The target was an Acinetobacter protein, the transcriptional regulator TetR C-terminal Proteobacteria type domain-containing protein.

Target sequence: MCQRALSIIYLPEAMKLDRVLFELAAEQSPLTQQFFDASHSRMGNVWCGFFEQAITLNFIQADDPLKQTELIVALMLGTRHHKVLLGLDSVPTTVEIEQMIEQAIELFLLKYQPKF

Starting nanobody, numbered sequentially along the chain: QVQLQESGGGLVQAGGSLRLSCTASGRTDGIYVSGWFRQAPGKDREFVAAINFIGGGTDNAGSVKGRFTISRDNAKNTVYLQMNSLKPEDTAVYYCAALRLVYSSPPALEIYWGQGTQVTVSS

Structure prediction before any mutation:
């Protein structure tokens, strides 16, 4: 189970790719979707697969695993990620990243912990 | 890291009872749900029962409802499956699993599995 998404997102090469995506979108390039799929779908598939497994085990409430993935990613990123990409905030420290991940998982589980 | 160890399997006649144990060792803080699963030869693994560590609620598969009871002894880090009125179709390898919020660096949500224990119910 891969749990390093947030540390990967703030790597210099990952942020460079995200900035390229915004440039392509601003130009209305037809390549925007292709680059997004190449750079983001692998991590999304890992999270989606984990949630499918947890649902099958009855360890979390059933829902669309893609929706669950989008929620936990949104909780981990907050607004900080956008500001860092814009150059308006610093890359979070290792301690801040760990706190963000812990909080995101705790909030996710408040929603999706088993009902029984 | 968590290690799960099942015990209590064996051979029993139909109508009999067994109690399976799943003992967790290592870093057991943050486990919040655990369950039992089984796999008969040539079949997919299936859910048997789960217990929510928050509040102690349980859920059972329809095929074992009324016959199997999952319970927990927090002091022993052990989850039990009491299996009564056993039938030949309950024959399978039984696995325990747990979902844990890992508080180490980095924090994570992880699923752990035991190695399994054989239960064989003869007619």
């Amino acid at each position: 189970m891969c749990q390093r998404a947030l540390s990967i997102i703030y790597l210099p090469e990952a942020m460079k790719l995200d900035r390229v995506l915004f440039e392509l979108a601003a130009e209305q390039s037809p390549l925007t979707q292709q680059f997004f799929d190449a750079s983001h779908s692998r991590m999304g598939n890992v999270w989606c697969g984990f949630f499918e497994q947890a649902i099958t085990l009855n360890f979390i409430q059933a829902d669309d695993p893609l929706k669950q993935t989008e929620l936990i990613v949104a909780l981990m990123l907050g607004t900080r990620h956008h500001k860092v990409l814009l150059g308006l905030d610093s890359v979070p420290t290792t301690v801040e990243i760990e706190q963000m991940i812990e909080q995101a998982i705790e909030l996710f589980l408040l929603k999706y912990q088993p009902k029984f | 890291q968590v290690q799960l160890q099942e015990s209590g399997g064996g051979l029993v006649q139909a109508g009999g009872s067994l109690r399976l144990s799943c003992t967790a060792s290592g870093r057991t803080d943050g486990i919040y749900v655990s369950g039992w699963f089984r796999q008969a030869p040539g079949k997919d693994r299936e859910f048997v029962a789960a217990i929510n560590f928050i509040g102690g609620g349980t859920d059972n598969a329809g095929s074992v409802k009324g016959r199997f009871t999952i319970s927990r002894d927090n002091a022993k880090n052990t989850v039990y499956l009491q299996m009564n009125s056993l039938k030949p179709e309950d024959t399978a390898v039984y696995y325990c699993a747990a979902l844990r919020l890992v508080y180490s660096s980095p924090p994570a949500l992880e699923i752990y599995w035991g190695q399994g224990t054989q239960v064989t119910v003869s007619s």

All structures and effects on binding described here were predicted by a model, not measured in a laboratory.

Y32->F/G35->M/D59->L/P106->R was expected to hurt binding severely relative to the starting design. Binder Y32 had rested against target L109 and Q113, and binder D59 had hydrogen-bonded to target N58, which a leucine side chain cannot do. The variant could not be placed reliably, so no single change could be blamed.

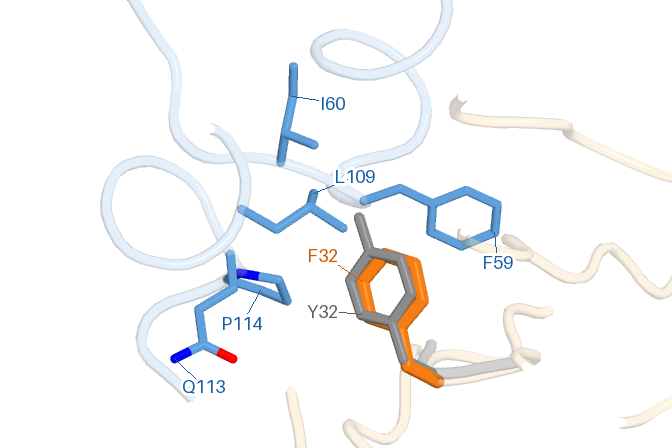
Y32->F overlaid on the earlier pose near target L109 and Q113, with the old side chain gray, the new one orange and target residues blue. The close-ups each come from a single predicted structure, whose polar contacts are dashed; a bond that most other predictions lack is treated as absent in the text.

On its own, P106->Y was expected to hurt. The CDR3 proline had grazed target Q3 and E98, whereas tyrosine found no lasting partner. The binder shifted, gaining contacts with target Q113 but losing some with N58 and E98, perhaps because the bulky ring fitted poorly.

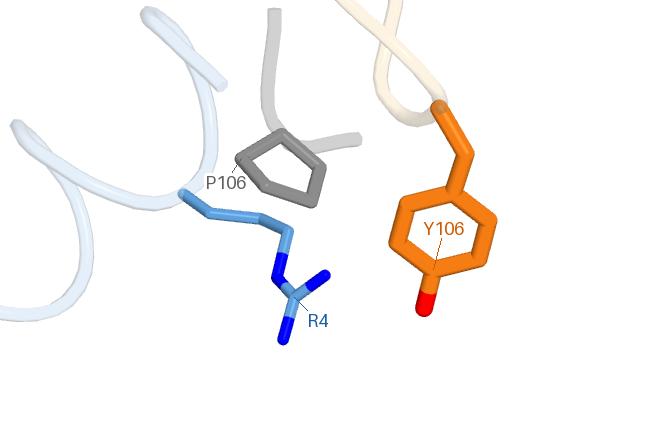
P106->Y near target R4, with the old binder overlaid on the new pose.

The combination I51->V/G57->N/P107->L/A108->V was expected to hurt badly. Of the replaced residues, only P107 had made substantial contact, lying against target E98, I101 and E102. No trustworthy pose emerged, leaving the cause unresolved.

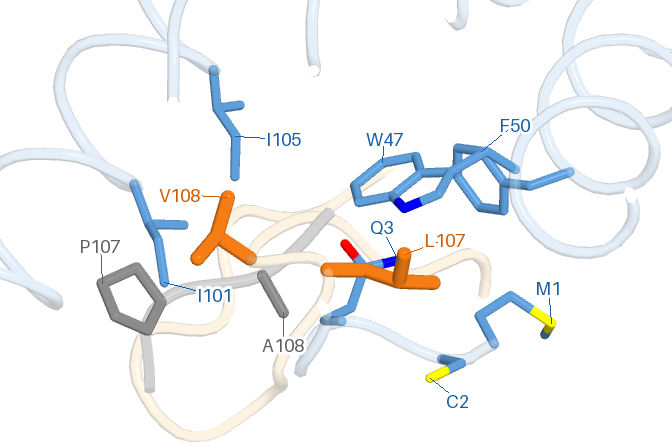
P107->L/A108->V overlaid on the earlier pose near target W47, F50, I101 and I105.

Pairing D59->W/L99->I was expected to hurt greatly. Binder D59 had engaged target N58 and F116, while binder L99 had leaned on target F59. Tryptophan adds bulk and isoleucine branches closer to the backbone, but without a dependable pose their effects could not be traced.

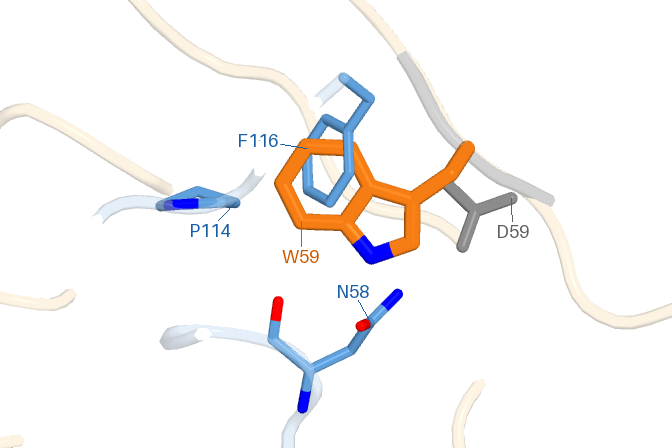
D59->W overlaid on the earlier pose beside target N58, P114 and F116.

L109->Y was expected to hurt. The leucine had sat among the hydrophobic target residues F50, I105 and L109; tyrosine kept F50 but reached toward C2 and W47. Contacts with target N58 and E98 disappeared elsewhere, suggesting that the larger ring was accommodated at the expense of other interactions.

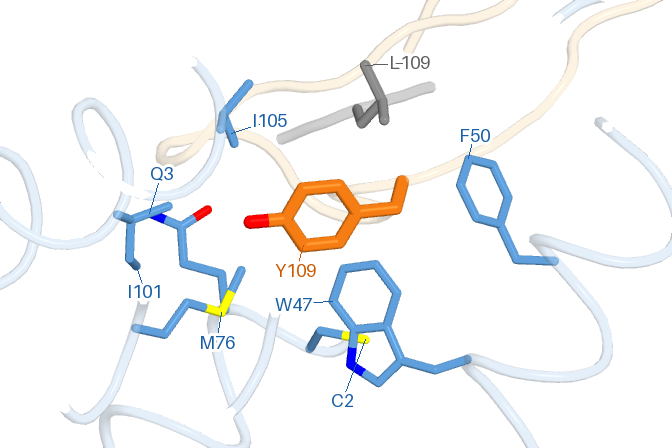
L109->Y among target C2, W47, F50 and I105.

Together, I51->V/A97->Y were expected to hurt sharply. Binder I51 had only brushed target F116, but the small A97 had lain directly against target F59. Tyrosine may have crowded that ring, although the pose was too uncertain to tell and the changes were not separated.

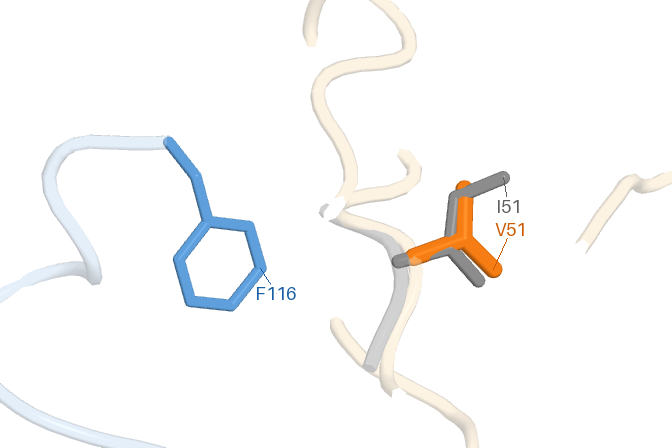
I51->V overlaid on the earlier pose near target F116.

Taken alone, D59->W was expected to hurt severely. Aspartate had hydrogen-bonded to target N58 and touched F116. Tryptophan bonded to the N58 backbone and spread over target F59, Q113, P114 and F116, but in a different binding pose. Its broader contacts apparently could not make up for losing the original arrangement.

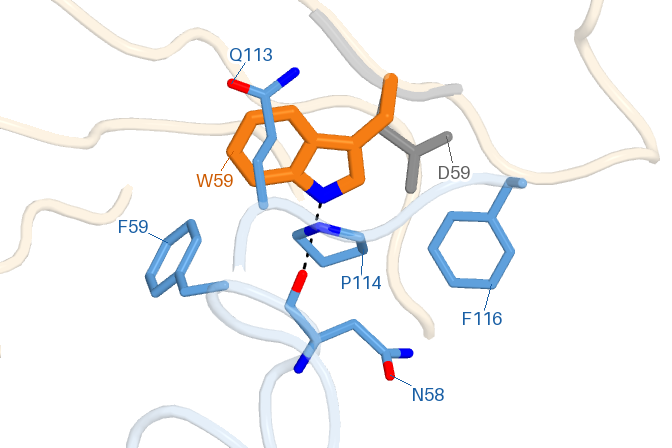
D59->W near target N58, F59 and F116, with the old binder overlaid on the new pose.

G35->I/L99->F was expected to hurt a great deal. Both original residues had bordered target F59, the glycine only lightly. Enlarging both may have left too little room for that ring, though no reliable pose supported this reading.

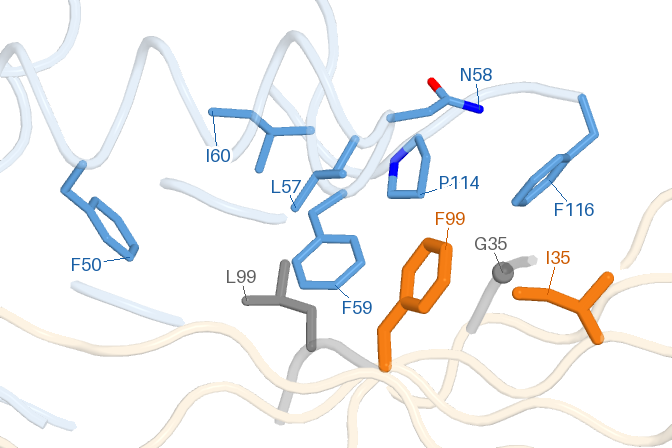
G35->I/L99->F near target F50, L57 and F59.

I54->R/S104->D was expected to help, and this variant replaced the starting design as the current lead. In CDR2, isoleucine had scarcely reached target Q113, whereas the longer, polar arginine hydrogen-bonded to it. Binder position 104 had no persistent contact before or after. The new bond was a plausible explanation, but neither change was tested alone.

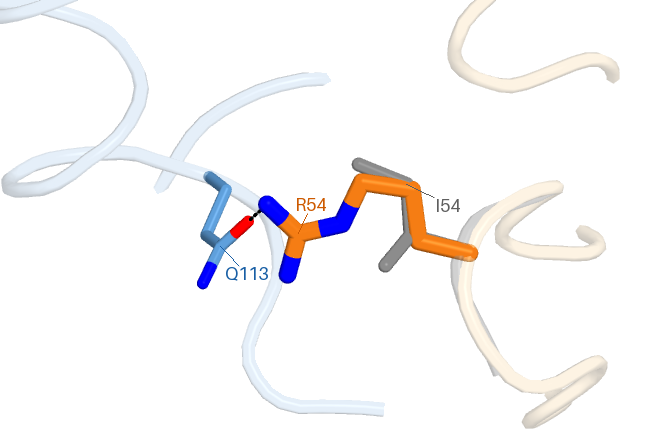
I54->R beside target Q113.

Added to that design, P107->L was expected to help and joined the current lead. Proline had lain against target E98, I101 and E102; in a shifted pose, leucine settled onto V46, W47 and F50 of another helix. Binder L99 also gained target F50, while binder S105 lost its hydrogen bond to target E98. Covering this hydrophobic patch probably outweighed the loss. The earlier combination containing P107->L had fared poorly, showing how much a change can depend on its context.

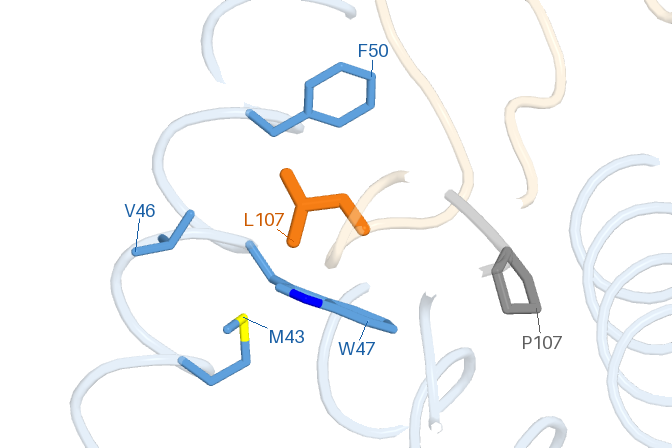
P107->L near target V46, W47 and F50, with the old binder overlaid on the new pose.

Against the current lead, N52->Y/G57->P/A98->N/L99->P was expected to hurt badly. Binder N52 had hydrogen-bonded to target Q113 and the backbone of P114 and F116. As the pose moved, tyrosine bonded to the target F59 backbone instead, while binder P99 kept the leucine's partners. A looser hold on the target's tail may have mattered, as may backbone constraints from the prolines.

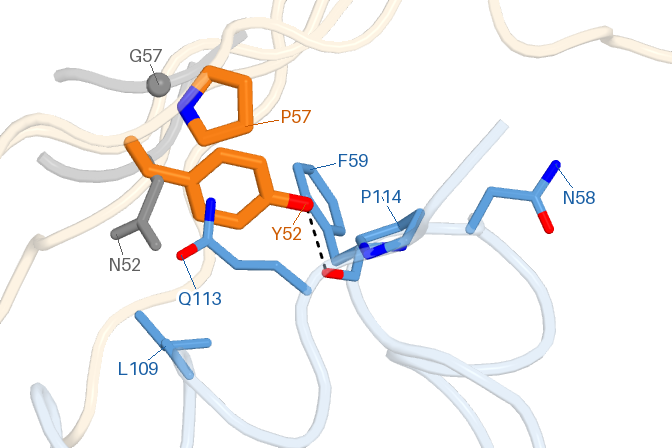
N52->Y/G57->P near target F59, Q113 and P114, with the old binder overlaid on the new pose.

Y103->S/A108->G was expected to make little difference and was not kept. Serine stayed against target E98 and E102 but lacked the tyrosine's hydrogen bonds to A5 and E102, and glycine loosened the contact with target I105. A new backbone bond between binder P106 and target A5 may have compensated.

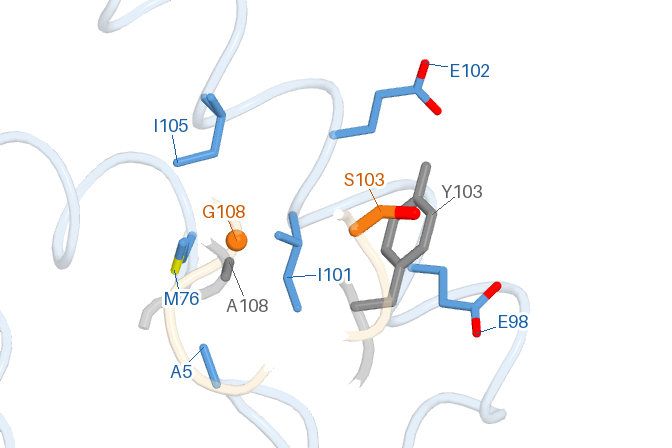
Y103->S/A108->G near target A5, E98, E102 and I105.

The single change G57->Y was expected to hurt greatly. Tyrosine, like glycine, merely skimmed target F116, while binder N52 lost both its packing against F116 and its bond to that backbone. Glycine's small size or flexibility probably allowed CDR2 to hold N52 in place.

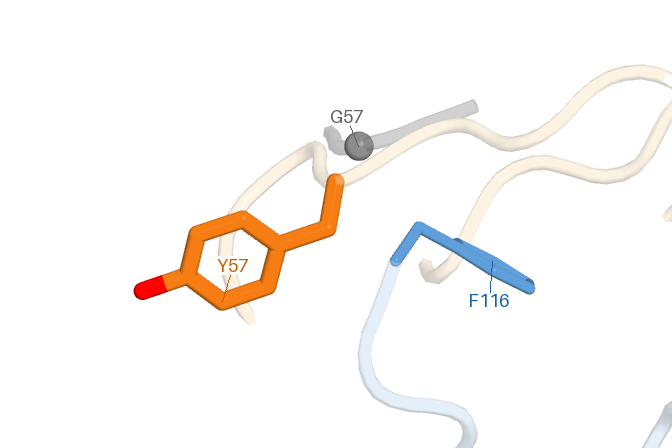
G57->Y beside target F116.

With G30->R/V33->A, binding was expected to stay about level, so the current lead stood. Arginine gave a previously idle position a salt bridge to target E102. Alanine kept the valine's contact with target F59 but lost P114, and binder N52 lost part of its hold on the tail. Gains and losses may have cancelled.

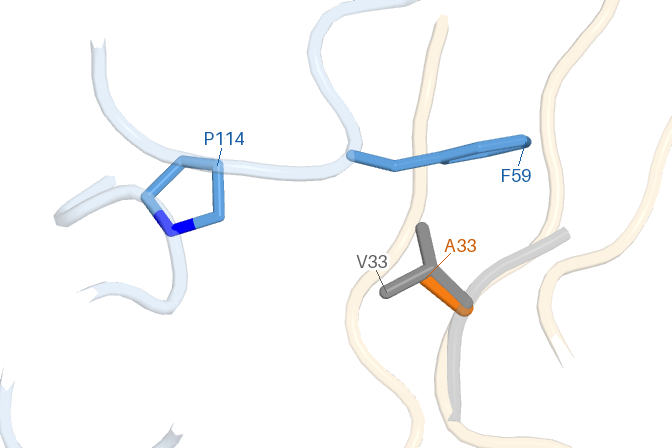
V33->A near target F59 and P114.

G30->R/P106->M was expected neither to help nor to hurt appreciably, and was set aside. Arginine again paired with target E102. Where proline had made only glancing contacts, methionine lay against target Q3, I8 and M43 and formed a backbone bond with Q3. Lost packing against target I101 and I105 possibly offset these additions.

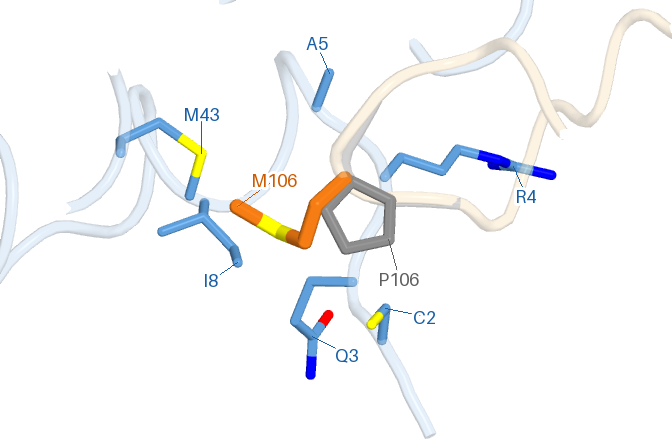
P106->M among target Q3, I8 and M43.

V33->I/T58->W/L107->V/L109->I was expected to hurt severely. Tryptophan spread across target F59 and the tail, which threonine had hardly touched, and the pose shifted. Binder V107 left target V46, W47 and F50 for M43, while binder I33 and I109 lost target P114 and I105, respectively. Either the added bulk or the poorer hydrophobic fit could have been responsible.

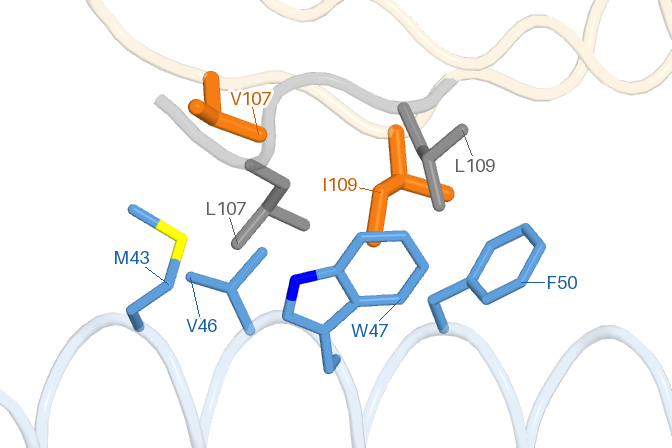
L107->V/L109->I near target M43, V46, W47 and F50, with the old binder overlaid on the new pose.

V102->T/Y103->S/P106->M/A108->G was expected to help, and became the current lead. Methionine nestled against target A5 and I8 and took over the backbone bond to A5 from binder Y103. The serine's backbone bonded to target R4, glycine eased away from target I105, and binder position 102 still had no regular partner. Smaller neighbours may have let methionine settle along the target's N-terminal segment, since Y103->S/A108->G and P106->M had brought no gain in separate variants. A contribution from V102->T could not be excluded.

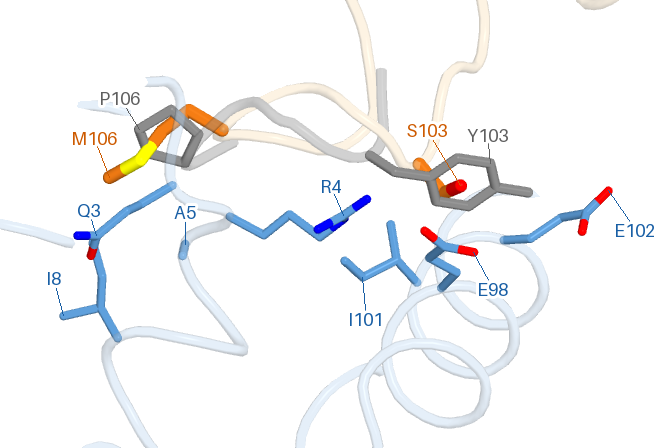
Y103->S/P106->M near target R4, A5, I8, E98 and I101.

This variant was the best overall and was predicted to bind far better than the starting design. It carried I54->R/V102->T/Y103->S/S104->D/P106->M/P107->L/A108->G. In its confidently modelled interface, binder R54 formed a salt bridge with target E106, and binder D104 formed one with target R4 despite lying near the like-charged E98.

Final sequence: QVQLQESGGGLVQAGGSLRLSCTASGRTDGIYVSGWFRQAPGKDREFVAAINFRGGGTDNAGSVKGRFTISRDNAKNTVYLQMNSLKPEDTAVYYCAALRLTSDSMLGLEIYWGQGTQVTVSS

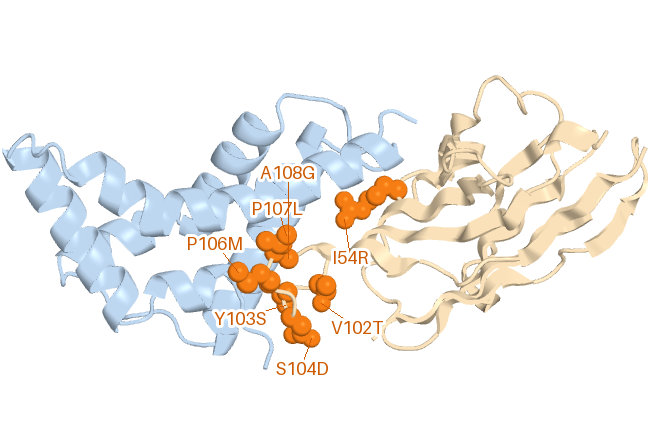
The final complex, with the target pale blue, the binder pale orange and side chains that differ from the start as orange spheres.

Overall, the predictions favored aliphatic side chains against the target's hydrophobic helices, with binder L99, L107, L109 and I111 gathered around target F50. Binder V33, F37 and the small A97 met target F59. The polar binder residues N52 and D59 held the target's tail backbone and N58, with glycine preferred at binder position 57. In combination, the predictions also favored binder M106 with small residues at 103 and 108, and the charged pair R54 and D104. They disfavored the large aromatics tried singly at binder positions 57, 59, 106 and 109, along with combinations that added bulk around target F59 or traded established anchors for new contacts.